Substitutions in a nanobody directed at a MaoC-like domain-containing protein

The target is a MaoC-like domain-containing protein from Pseudoalteromonas.

Target sequence: MILENIVFEEIEIGLNVSVARTVKTSDVIGFAALTGDYNPVHLNEEYAKNTRFHGVVAHGMWTASHISALIGTQLPGPGSIYLSQELKFVAPVMIGDVITTKVTVIDKDFEHGFVTLDCQCTNQNKEEVVFGIATILAPKEKQFIEVIEPTVKVYDKIS

Starting nanobody, numbered sequentially along the chain: QVQLVESGGGLVQAGGSLRLSCAASGAISDFYLMTWFRQAPGKEREFVAAVRPRIDRKTYLPSVKGRFTISRDNAKNTVYLQMSSLKPEDTAVYYCGGYRYTTDSSGTLTRYWGQGTQVTVSS

The predicted pose of the binder on its target:
């Protein structure tokens, strides 16, 4: 596939992109393996049952990582520099939830080339699970870059 | 802890005007960003306008620029959205929102939403 970026002068206030994903067990296991976050609340059903969540929950940072994916691949896409991110985690995310992540341009700083994005993750019931503000240095040069989406298989050593 | 309450919505004919108010229970100058969003039935919530109170920078969705004006009255802790030349496609529930760093919770960023006020523009 070809990624097309959006350079600073092309970015309009109100521009937005979104993605929806169903939370899979393999996502949670894969994130744990990749990051080293083996907290049993994410991986051990018996342990998680006895927490206030009453079951396994996805890592909050896994959910929020989709903000970075939208910024890096779509809005503004390649050439963006991720300067800062404020995040608030406001509800748990469970296996099987459908999480919609949306970023919206709400400000441009013409002196510095910064774009401010409103960031939101909501579940299938339209309830917020994550919100925040991102500040991005927008790309200066138009780019069309061919990428190959990587594939990964997740194996549980016991199964 | 901070509450946002919208008012001023209603039914208006195309070409008409309305002024929405958003009363805050705390100082507007303490907000990093004050926003207006809108949501039509069956549609996603859409950005309309924002102001950064500290630097008084205002931004607008292109389709409303020139027709809508965001403003504030710090003495009344109120943000306004003056809407003119209204069109049927402006029909939506309008939500006041804002981001604020609180001083009582170690300075964390918190987002507030109002309950919304209905704007209906008839053709």
């Amino acid at each position: 596939m070809i990624l097309e970026n959006i350079v600073f002068e092309e970015i309009e206030i109100g521009l937005n992109v979104s993605v929806a994903r169903t939370v899979k067990t393999s996502d949670v296991i894969g994130f744990a393996a990749l990051t080293g976050d083996y907290n049993p609340v994410h991986l051990n059903e018996e342990y998680a049952k006895n927490t206030r969540f009453h079951g396994v929950v996805a890592h909050g940072m896994w959910t929020a990582s989709h903000i970075s994916a939208l910024i890096g691949t779509q809005l503004p896409g390649p050439g963006s520099i991720y300067l800062s991110q404020e995040l608030k985690f406001v509800a748990p995310v469970m296996i099987g939830d459908v999480i919609t992540t949306k970023v919206t341009v709400i400000d441009k700083d013409f002196e510095h080339g910064f774009v401010t994005l409103d960031c939101q993750c909501t579940n299938q019931n339209k309830e917020e699970v994550v919100f925040g503000i991102a500040t991005i240095l927008a790309p200066k040069e138009k780019q069309f870059i061919e990428v190959i989406e990587p594939t990964v298989k997740v194996y549980d050593k016991i199964s | 802890q901070v509450q946002l309450v919208e008012s001023g919505g209603g039914l208006v004919q195309a070409g008409g005007s309305l002024r929405l108010s958003c009363a805050a229970s705390g100082a507007i100058s303490d907000f990093y960003l004050m926003t207006w969003f809108r949501q039509a039935p069956g549609k996603e919530r859409e950005f309309v306008a924002a102001v950064r109170p500290r630097i008084d920078r205002k931004t607008y969705l292109p389709s409303v620029k020139g027709r809508f004006t965001i403003s504030r009255d710090n003495a009344k802790n109120t943000v306004y959205l003056q809407m003119s030349s209204l069109k049927p496609e402006d029909t939506a529930v309008y939500y006041c929102g804002g981001y604020r760093y609180t001083t009582d919770s170690s300075g964390t960023l918190t987002r507030y939403w109002g309950q919304g006020t209905q704007v209906t523009v008839s053709s």

All structures and changes in binding described here are computed predictions, unconfirmed by experiment.

1. The CDR3 mutant p.Thr108Val + p.Arg111His gives a predicted loss against the starting design. Binder Arg111 forms salt bridges with target Asp118 and Glu128, whereas histidine makes neither, although it still rests on target Phe131 and adds a backbone hydrogen bond to Lys88. Binder Val108 has no stable contact. Shorter and mostly uncharged, histidine probably suits this acidic patch poorly, even with framework Arg45 taking over both bridges. The starting design remains the running best.

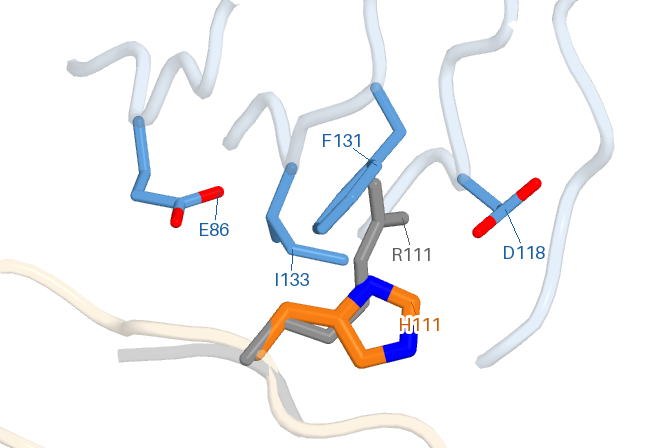
The p.Arg111His site, with the old binder laid onto the new pose, shows the old side chain in gray, the new in orange and target Glu86, Asp118, Phe131 and Ile133 in blue. These views use one predicted model apiece and draw its polar contacts as dashes; some don't hold up in repeat predictions, and the text doesn't count them.

2. With p.Tyr32Phe + p.Tyr101Lys comes a predicted gain, and this mutant becomes the running best. In CDR3, Lys101 turns a hydrogen bond with target Glu86 into a salt bridge, while in CDR1, Phe32 gives up only faint contacts. Binder Thr108 now meets target Lys88, and binder Leu109 trades target Ile133 for Leu87 and a backbone hydrogen bond to Lys88. The charge pair is a plausible cause, though neither substitution is tested alone.

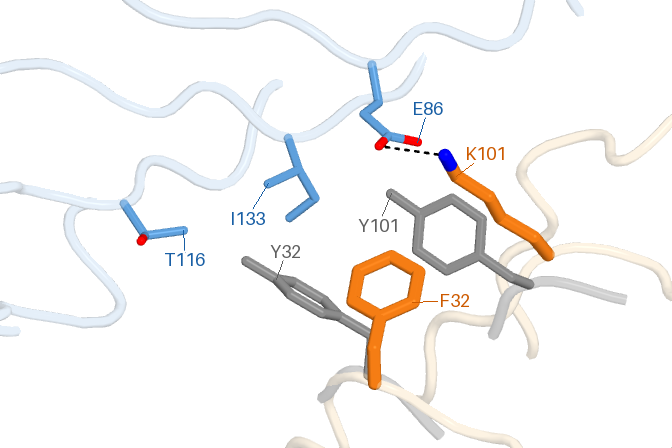
The substitutions p.Tyr32Phe + p.Tyr101Lys appear with target Glu86, Thr116 and Ile133.

3. Introducing p.Leu33Phe + p.Arg57Tyr causes a large predicted loss, and the mutant is discarded. Beforehand, CDR1 Leu33 grazes target Ile106 and Ile133, and CDR2 Arg57 lies against target Asp107 and Asp109, forming a salt bridge with the former. The mutant cannot be placed reliably on the target, so lost charge and added aromatic bulk are only candidate explanations.

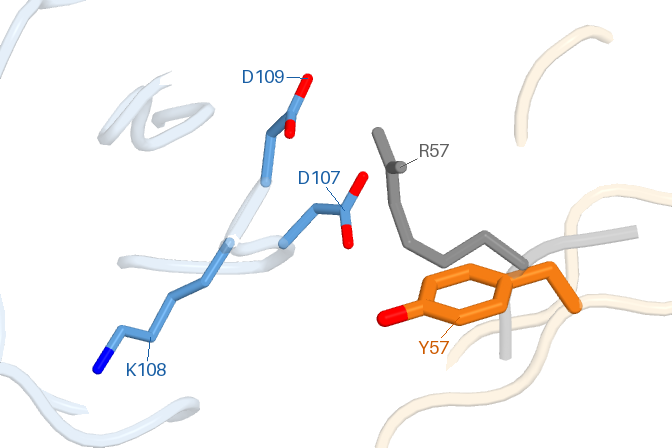
The site of p.Arg57Tyr is shown beside target Asp107, Lys108 and Asp109.

4. The pair p.Thr108Tyr + p.Leu109Tyr also produces a large predicted loss. In mutant 2, still the running best, Thr108 contacts target Lys88, and Leu109 sits among target Glu86, Leu87 and Phe131. Two adjacent rings may be too bulky for a stretch of CDR3 so close to the target's strands, but there is no dependable model of the mutant complex to show this.

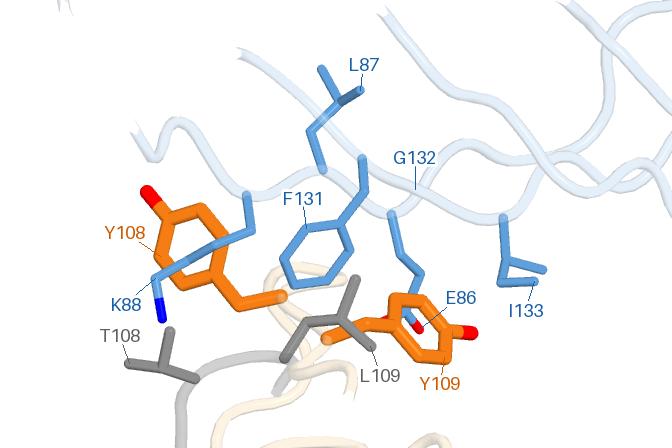
The p.Thr108Tyr + p.Leu109Tyr mutant is laid onto the earlier pose near target Glu86, Leu87, Lys88 and Phe131.

5. For p.Thr108Glu + p.Thr110Gln, the result is a predicted gain, and both substitutions are carried forward. Binder Glu108 preserves the packing against target Lys88 and adds a salt bridge to it. Binder Gln110, like the threonine before it, only brushes target Phe131. The likelier contributor is the glutamate, which together with Lys101 gives CDR3 an opposite charge for both Lys88 and Glu86 on one target strand.

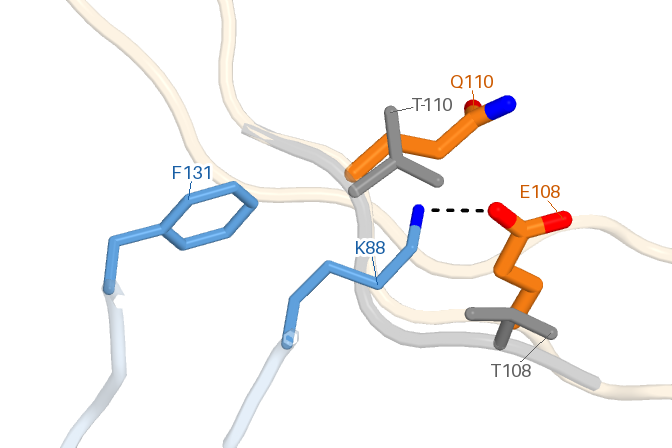
Target Lys88 and Phe131 are drawn with p.Thr108Glu + p.Thr110Gln.

6. The mutant p.Lys101Tyr + p.Glu108Arg shows a large predicted loss, leaving mutant 5 as the running best. Binder Tyr101 touches target Glu86 without a salt bridge, and binder Arg108 brings a positive charge close to target Lys88. Binder Tyr99 also loses its hydrogen bond to the backbone of target Gly132. Removing both attractions and adding a repulsion probably accounts for the result.

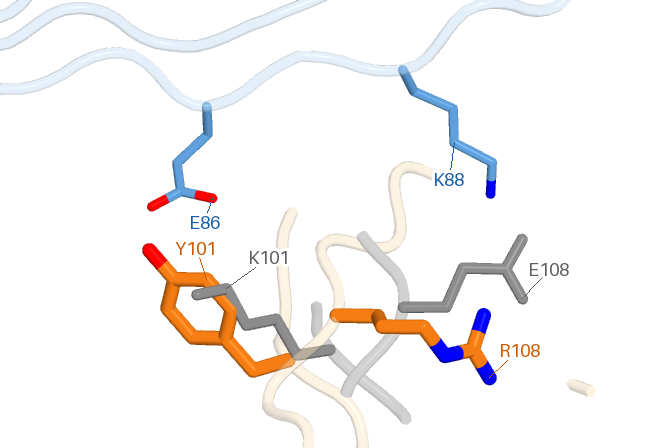
The substitutions p.Lys101Tyr + p.Glu108Arg are seen with target Glu86 and Lys88.

7. Combining p.Thr59Val + p.Arg111Asn leads to a large predicted loss, and neither is kept. CDR2 Thr59 ordinarily lies against target Ile13 and Asp107 and hydrogen-bonds to the backbone of Ile106. Valine has a similar shape but no hydroxyl, and asparagine lacks the charge and reach that binder Arg111 offers target Asp118 and Glu128. Either could matter, since the mutant's binding position is uncertain.

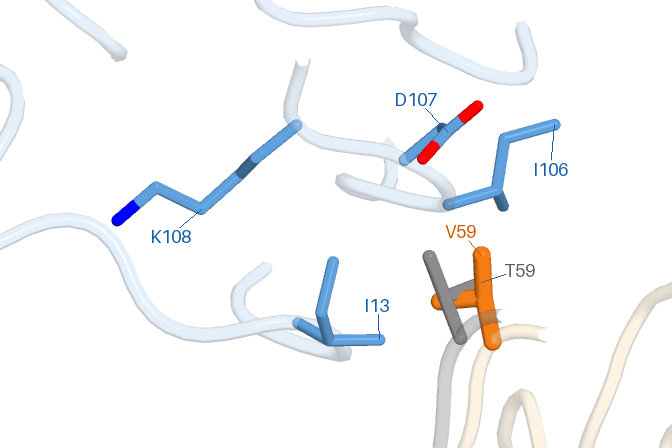
The p.Thr59Val site is drawn with target Ile13, Ile106, Asp107 and Lys108.

8. In CDR2, p.Arg52Met + p.Arg57Leu brings a large predicted loss and is set aside. Both original arginines form salt bridges with target Asp107, and binder Arg52 also hydrogen-bonds to target Thr116. No convincing complex emerges for the mutant, but hydrophobic replacements would presumably leave this aspartate without a countercharge.

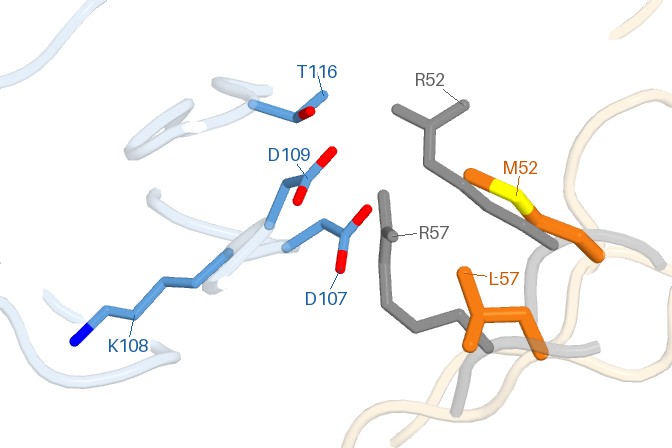
The p.Arg52Met + p.Arg57Leu mutant is laid onto the earlier pose beside target Asp107, Asp109 and Thr116.

9. The outcome of p.Phe32Met + p.Arg57Pro is again a large predicted loss, so mutant 5 stands. Binder Phe32 makes only marginal contact with target Glu86, whereas binder Arg57 pairs with target Asp107. Proline removes that charge and may distort CDR2. The new contacts are unresolved, but every mutant so far lacking Arg57 fares badly, albeit always with a second substitution.

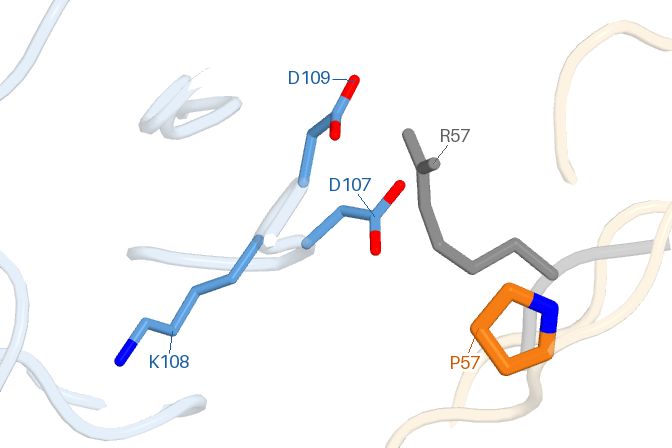
Target Asp107, Lys108 and Asp109 are shown near p.Arg57Pro.

10. The CDR3 pair p.Tyr99Ala + p.Thr103Ser yields a predicted gain and becomes the running best. Binder Tyr99 hydrogen-bonds to target Asp118 and the Gly132 backbone and lies against Phe131 and Ile133, of which alanine retains only the Phe131 contact. Binder position 103 has no lasting contact in either form, and binder Arg57 leaves target Asp109. The contacts do not explain the improvement.

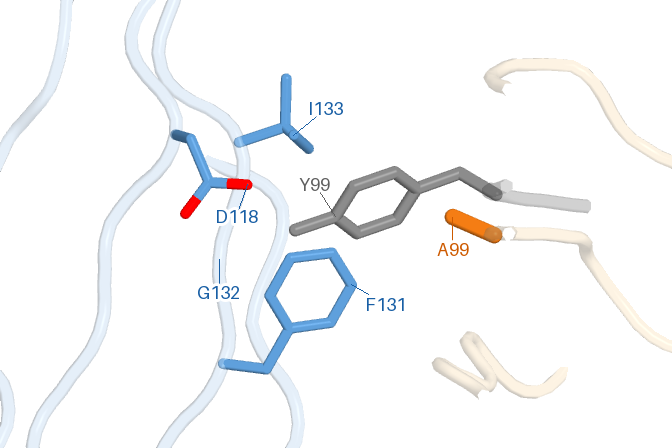
The p.Tyr99Ala site appears with target Asp118, Phe131, Gly132 and Ile133.

11. With p.Leu33Ile + p.Ala99Tyr, predicted binding is essentially unchanged, and mutant 10 is retained. Binder Ile33 meets target Ile106 as leucine does, and the restored tyrosine recovers its hydrogen bonds and packing. Binder Arg57 gains a salt bridge with target Asp109, while binder Leu109 loses its packing against target Lys88. A richer set of contacts thus need not improve a design.

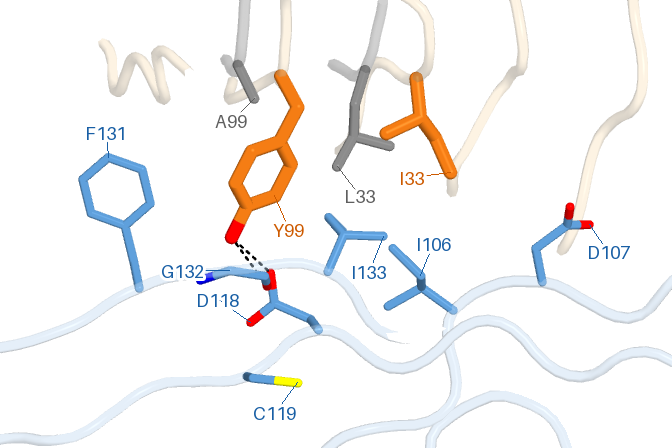
The substitutions p.Leu33Ile + p.Ala99Tyr are drawn with target residues including Ile106, Asp118, Phe131 and Ile133.

12. The mutant p.Leu33Tyr + p.Thr59Leu incurs a large predicted loss and is dropped. In the running best, both positions engage target Ile106, Leu33 by packing and Thr59 through a hydrogen bond to its backbone. Larger side chains may crowd this area, and leucine has no hydroxyl to offer, although the modelled complex is too uncertain to confirm either idea.

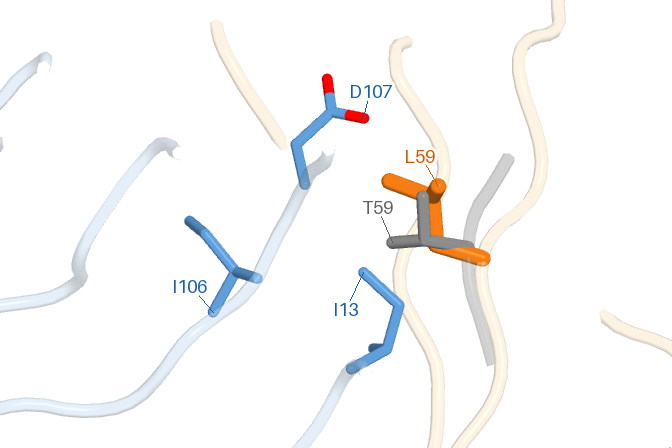
Target Ile13, Ile106 and Asp107 accompany p.Thr59Leu.

13. For p.Leu33Ile + p.Arg54Ser, a predicted loss leaves the running best in place. Binder Ile33 maintains contact with target Ile106, CDR2 position 54 has no steady partner before or after, and binder Arg57 even gains a salt bridge with target Asp109. These contacts give no clear reason. Binder Arg54 might supply longer-range attraction or support the loop, but its effect is not isolated.

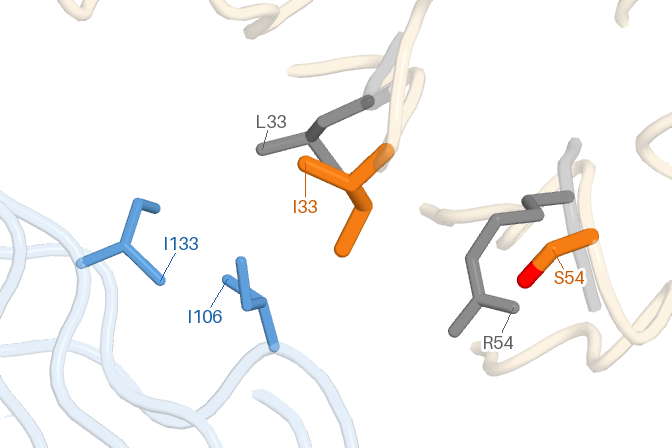
The pair p.Leu33Ile + p.Arg54Ser is shown with target Ile106 and Ile133.

14. Restoring two starting residues through p.Phe32Tyr + p.Lys101Tyr results in a large predicted loss, and neither is adopted. Binder Tyr32 settles against target Ile133, but binder Tyr101 offers target Glu86 a hydrogen bond in place of the salt bridge. Binder Arg52 and Leu109 also lose packing against target Asp107 and Lys88, respectively. Mirroring mutant 2, this suggests that the glutamate is better served by a positive partner.

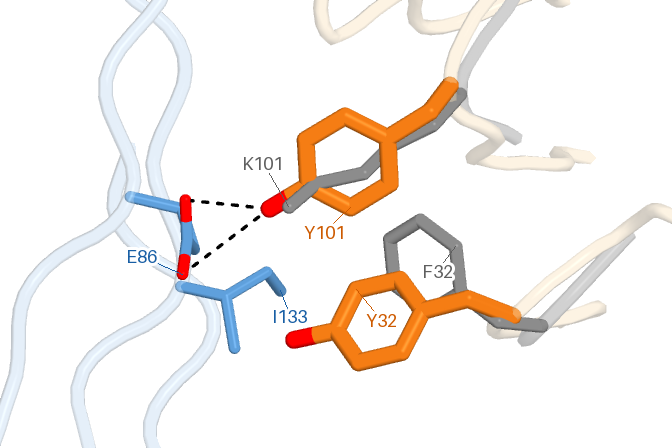
Target Glu86 and Ile133 appear beside p.Phe32Tyr + p.Lys101Tyr.

15. The combination p.Phe32Ser + p.Leu109Arg suffers a large predicted loss and is rejected. Binder Leu109 nestles among target Glu86, Leu87, Lys88 and Phe131, whereas arginine scarcely reaches Glu86, and binder Ser32 has no stable contact. The nanobody shifts, with framework Arg45, Phe47 and Pro62 losing contacts to target Lys102, Gly14 and Glu12, respectively, while others form. The leucine may therefore be a hydrophobic anchor that helps set the orientation.

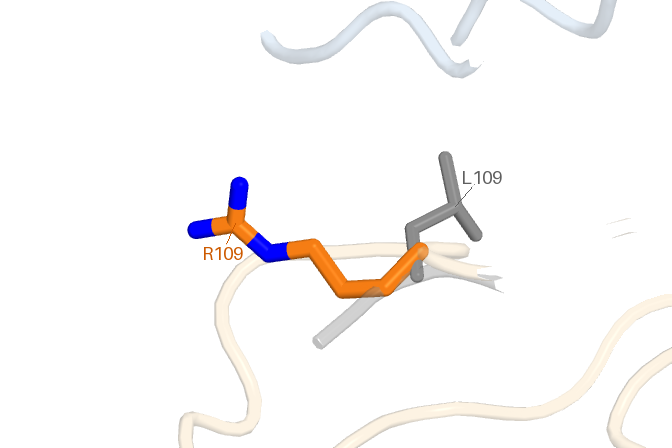
The p.Leu109Arg site is shown with the old binder laid onto the new pose and no target residue near enough to draw.

16. Applied now to mutant 10, p.Lys101Tyr + p.Glu108Arg repeats its large predicted loss and is not kept. Binder Tyr101 hydrogen-bonds to target Glu86, and binder Arg108 finds no steady partner. Since no close approach of like charges appears this time, losing the salt bridges to target Glu86 and Lys88 may be damaging enough.

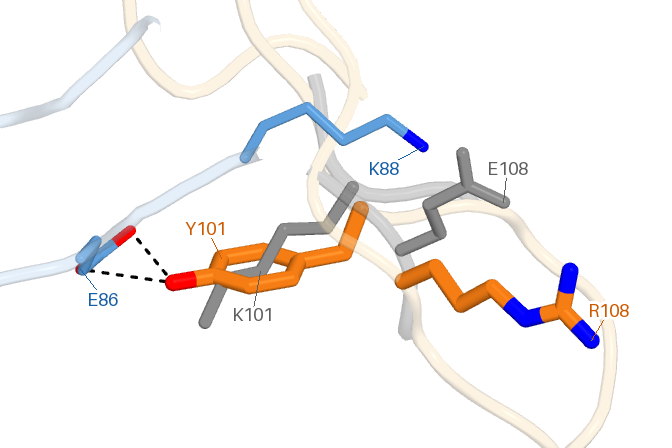
The sites of p.Lys101Tyr + p.Glu108Arg are drawn with target Glu86 and Lys88.

17. From p.Ala99Gly + p.Arg111Ile follows a large predicted loss, and the running best is unchanged. Both original residues touch target Phe131, and the mutant has no trustworthy bound arrangement. Isoleucine cannot form salt bridges with target Asp118 and Glu128, and glycine may loosen CDR3. Together with mutants 1 and 7, this points to a need for binder Arg111, although it is never replaced alone.

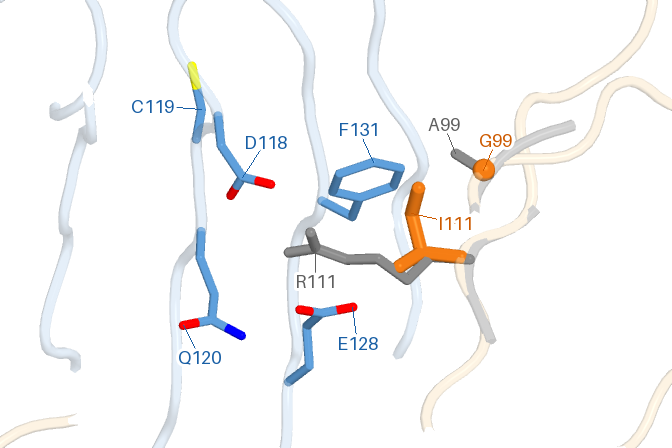
The p.Ala99Gly + p.Arg111Ile mutant is laid onto the earlier pose near target Asp118, Glu128 and Phe131.

The best design overall is mutant 10, which carries p.Tyr32Phe + p.Tyr99Ala + p.Tyr101Lys + p.Thr103Ser + p.Thr108Glu + p.Thr110Gln. It shows a large predicted gain over the starting nanobody, and its interface is modelled with confidence.

Final sequence: QVQLVESGGGLVQAGGSLRLSCAASGAISDFFLMTWFRQAPGKEREFVAAVRPRIDRKTYLPSVKGRFTISRDNAKNTVYLQMSSLKPEDTAVYYCGGARKTSDSSGELQRYWGQGTQVTVSS

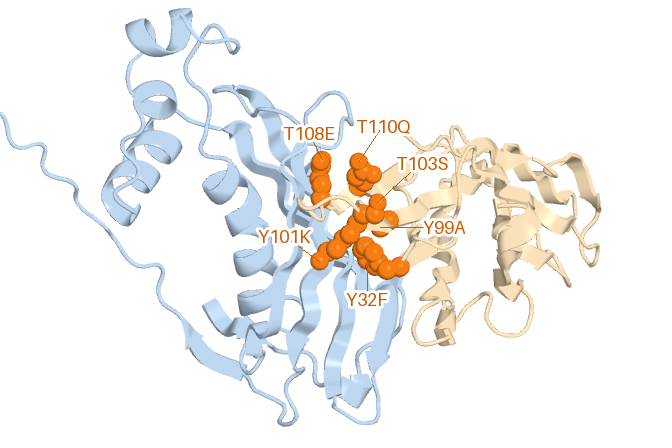
The whole final complex shows the target in pale blue, the binder in pale orange and the side chains that differ from the start as orange spheres.

The predictions favor a binder that complements this target's exposed charges. In CDR3, that means Lys101 opposite target Glu86, Glu108 opposite target Lys88, and Arg111 spanning target Asp118 and Glu128. In CDR2, it means Arg52 and Arg57 around target Asp107. Moderately sized side chains provide the packing, with binder Leu109 against target Leu87 and Phe131, and binder Leu33 and the hydrogen-bonding Thr59 at target Ile106, while alanine suffices at binder position 99. The framework also contributes, through Phe47 on target Ile13 and Ile106 and through Glu44 and Arg45 at target Lys102, though these positions are never varied.

The predictions disfavor removing the binder's paired charges, reversing the charge at 108, placing aromatic rings at 33 or 109 or arginine at 109, and making 59 purely hydrophobic. Because substitutions are made in pairs, each single-position preference remains an inference.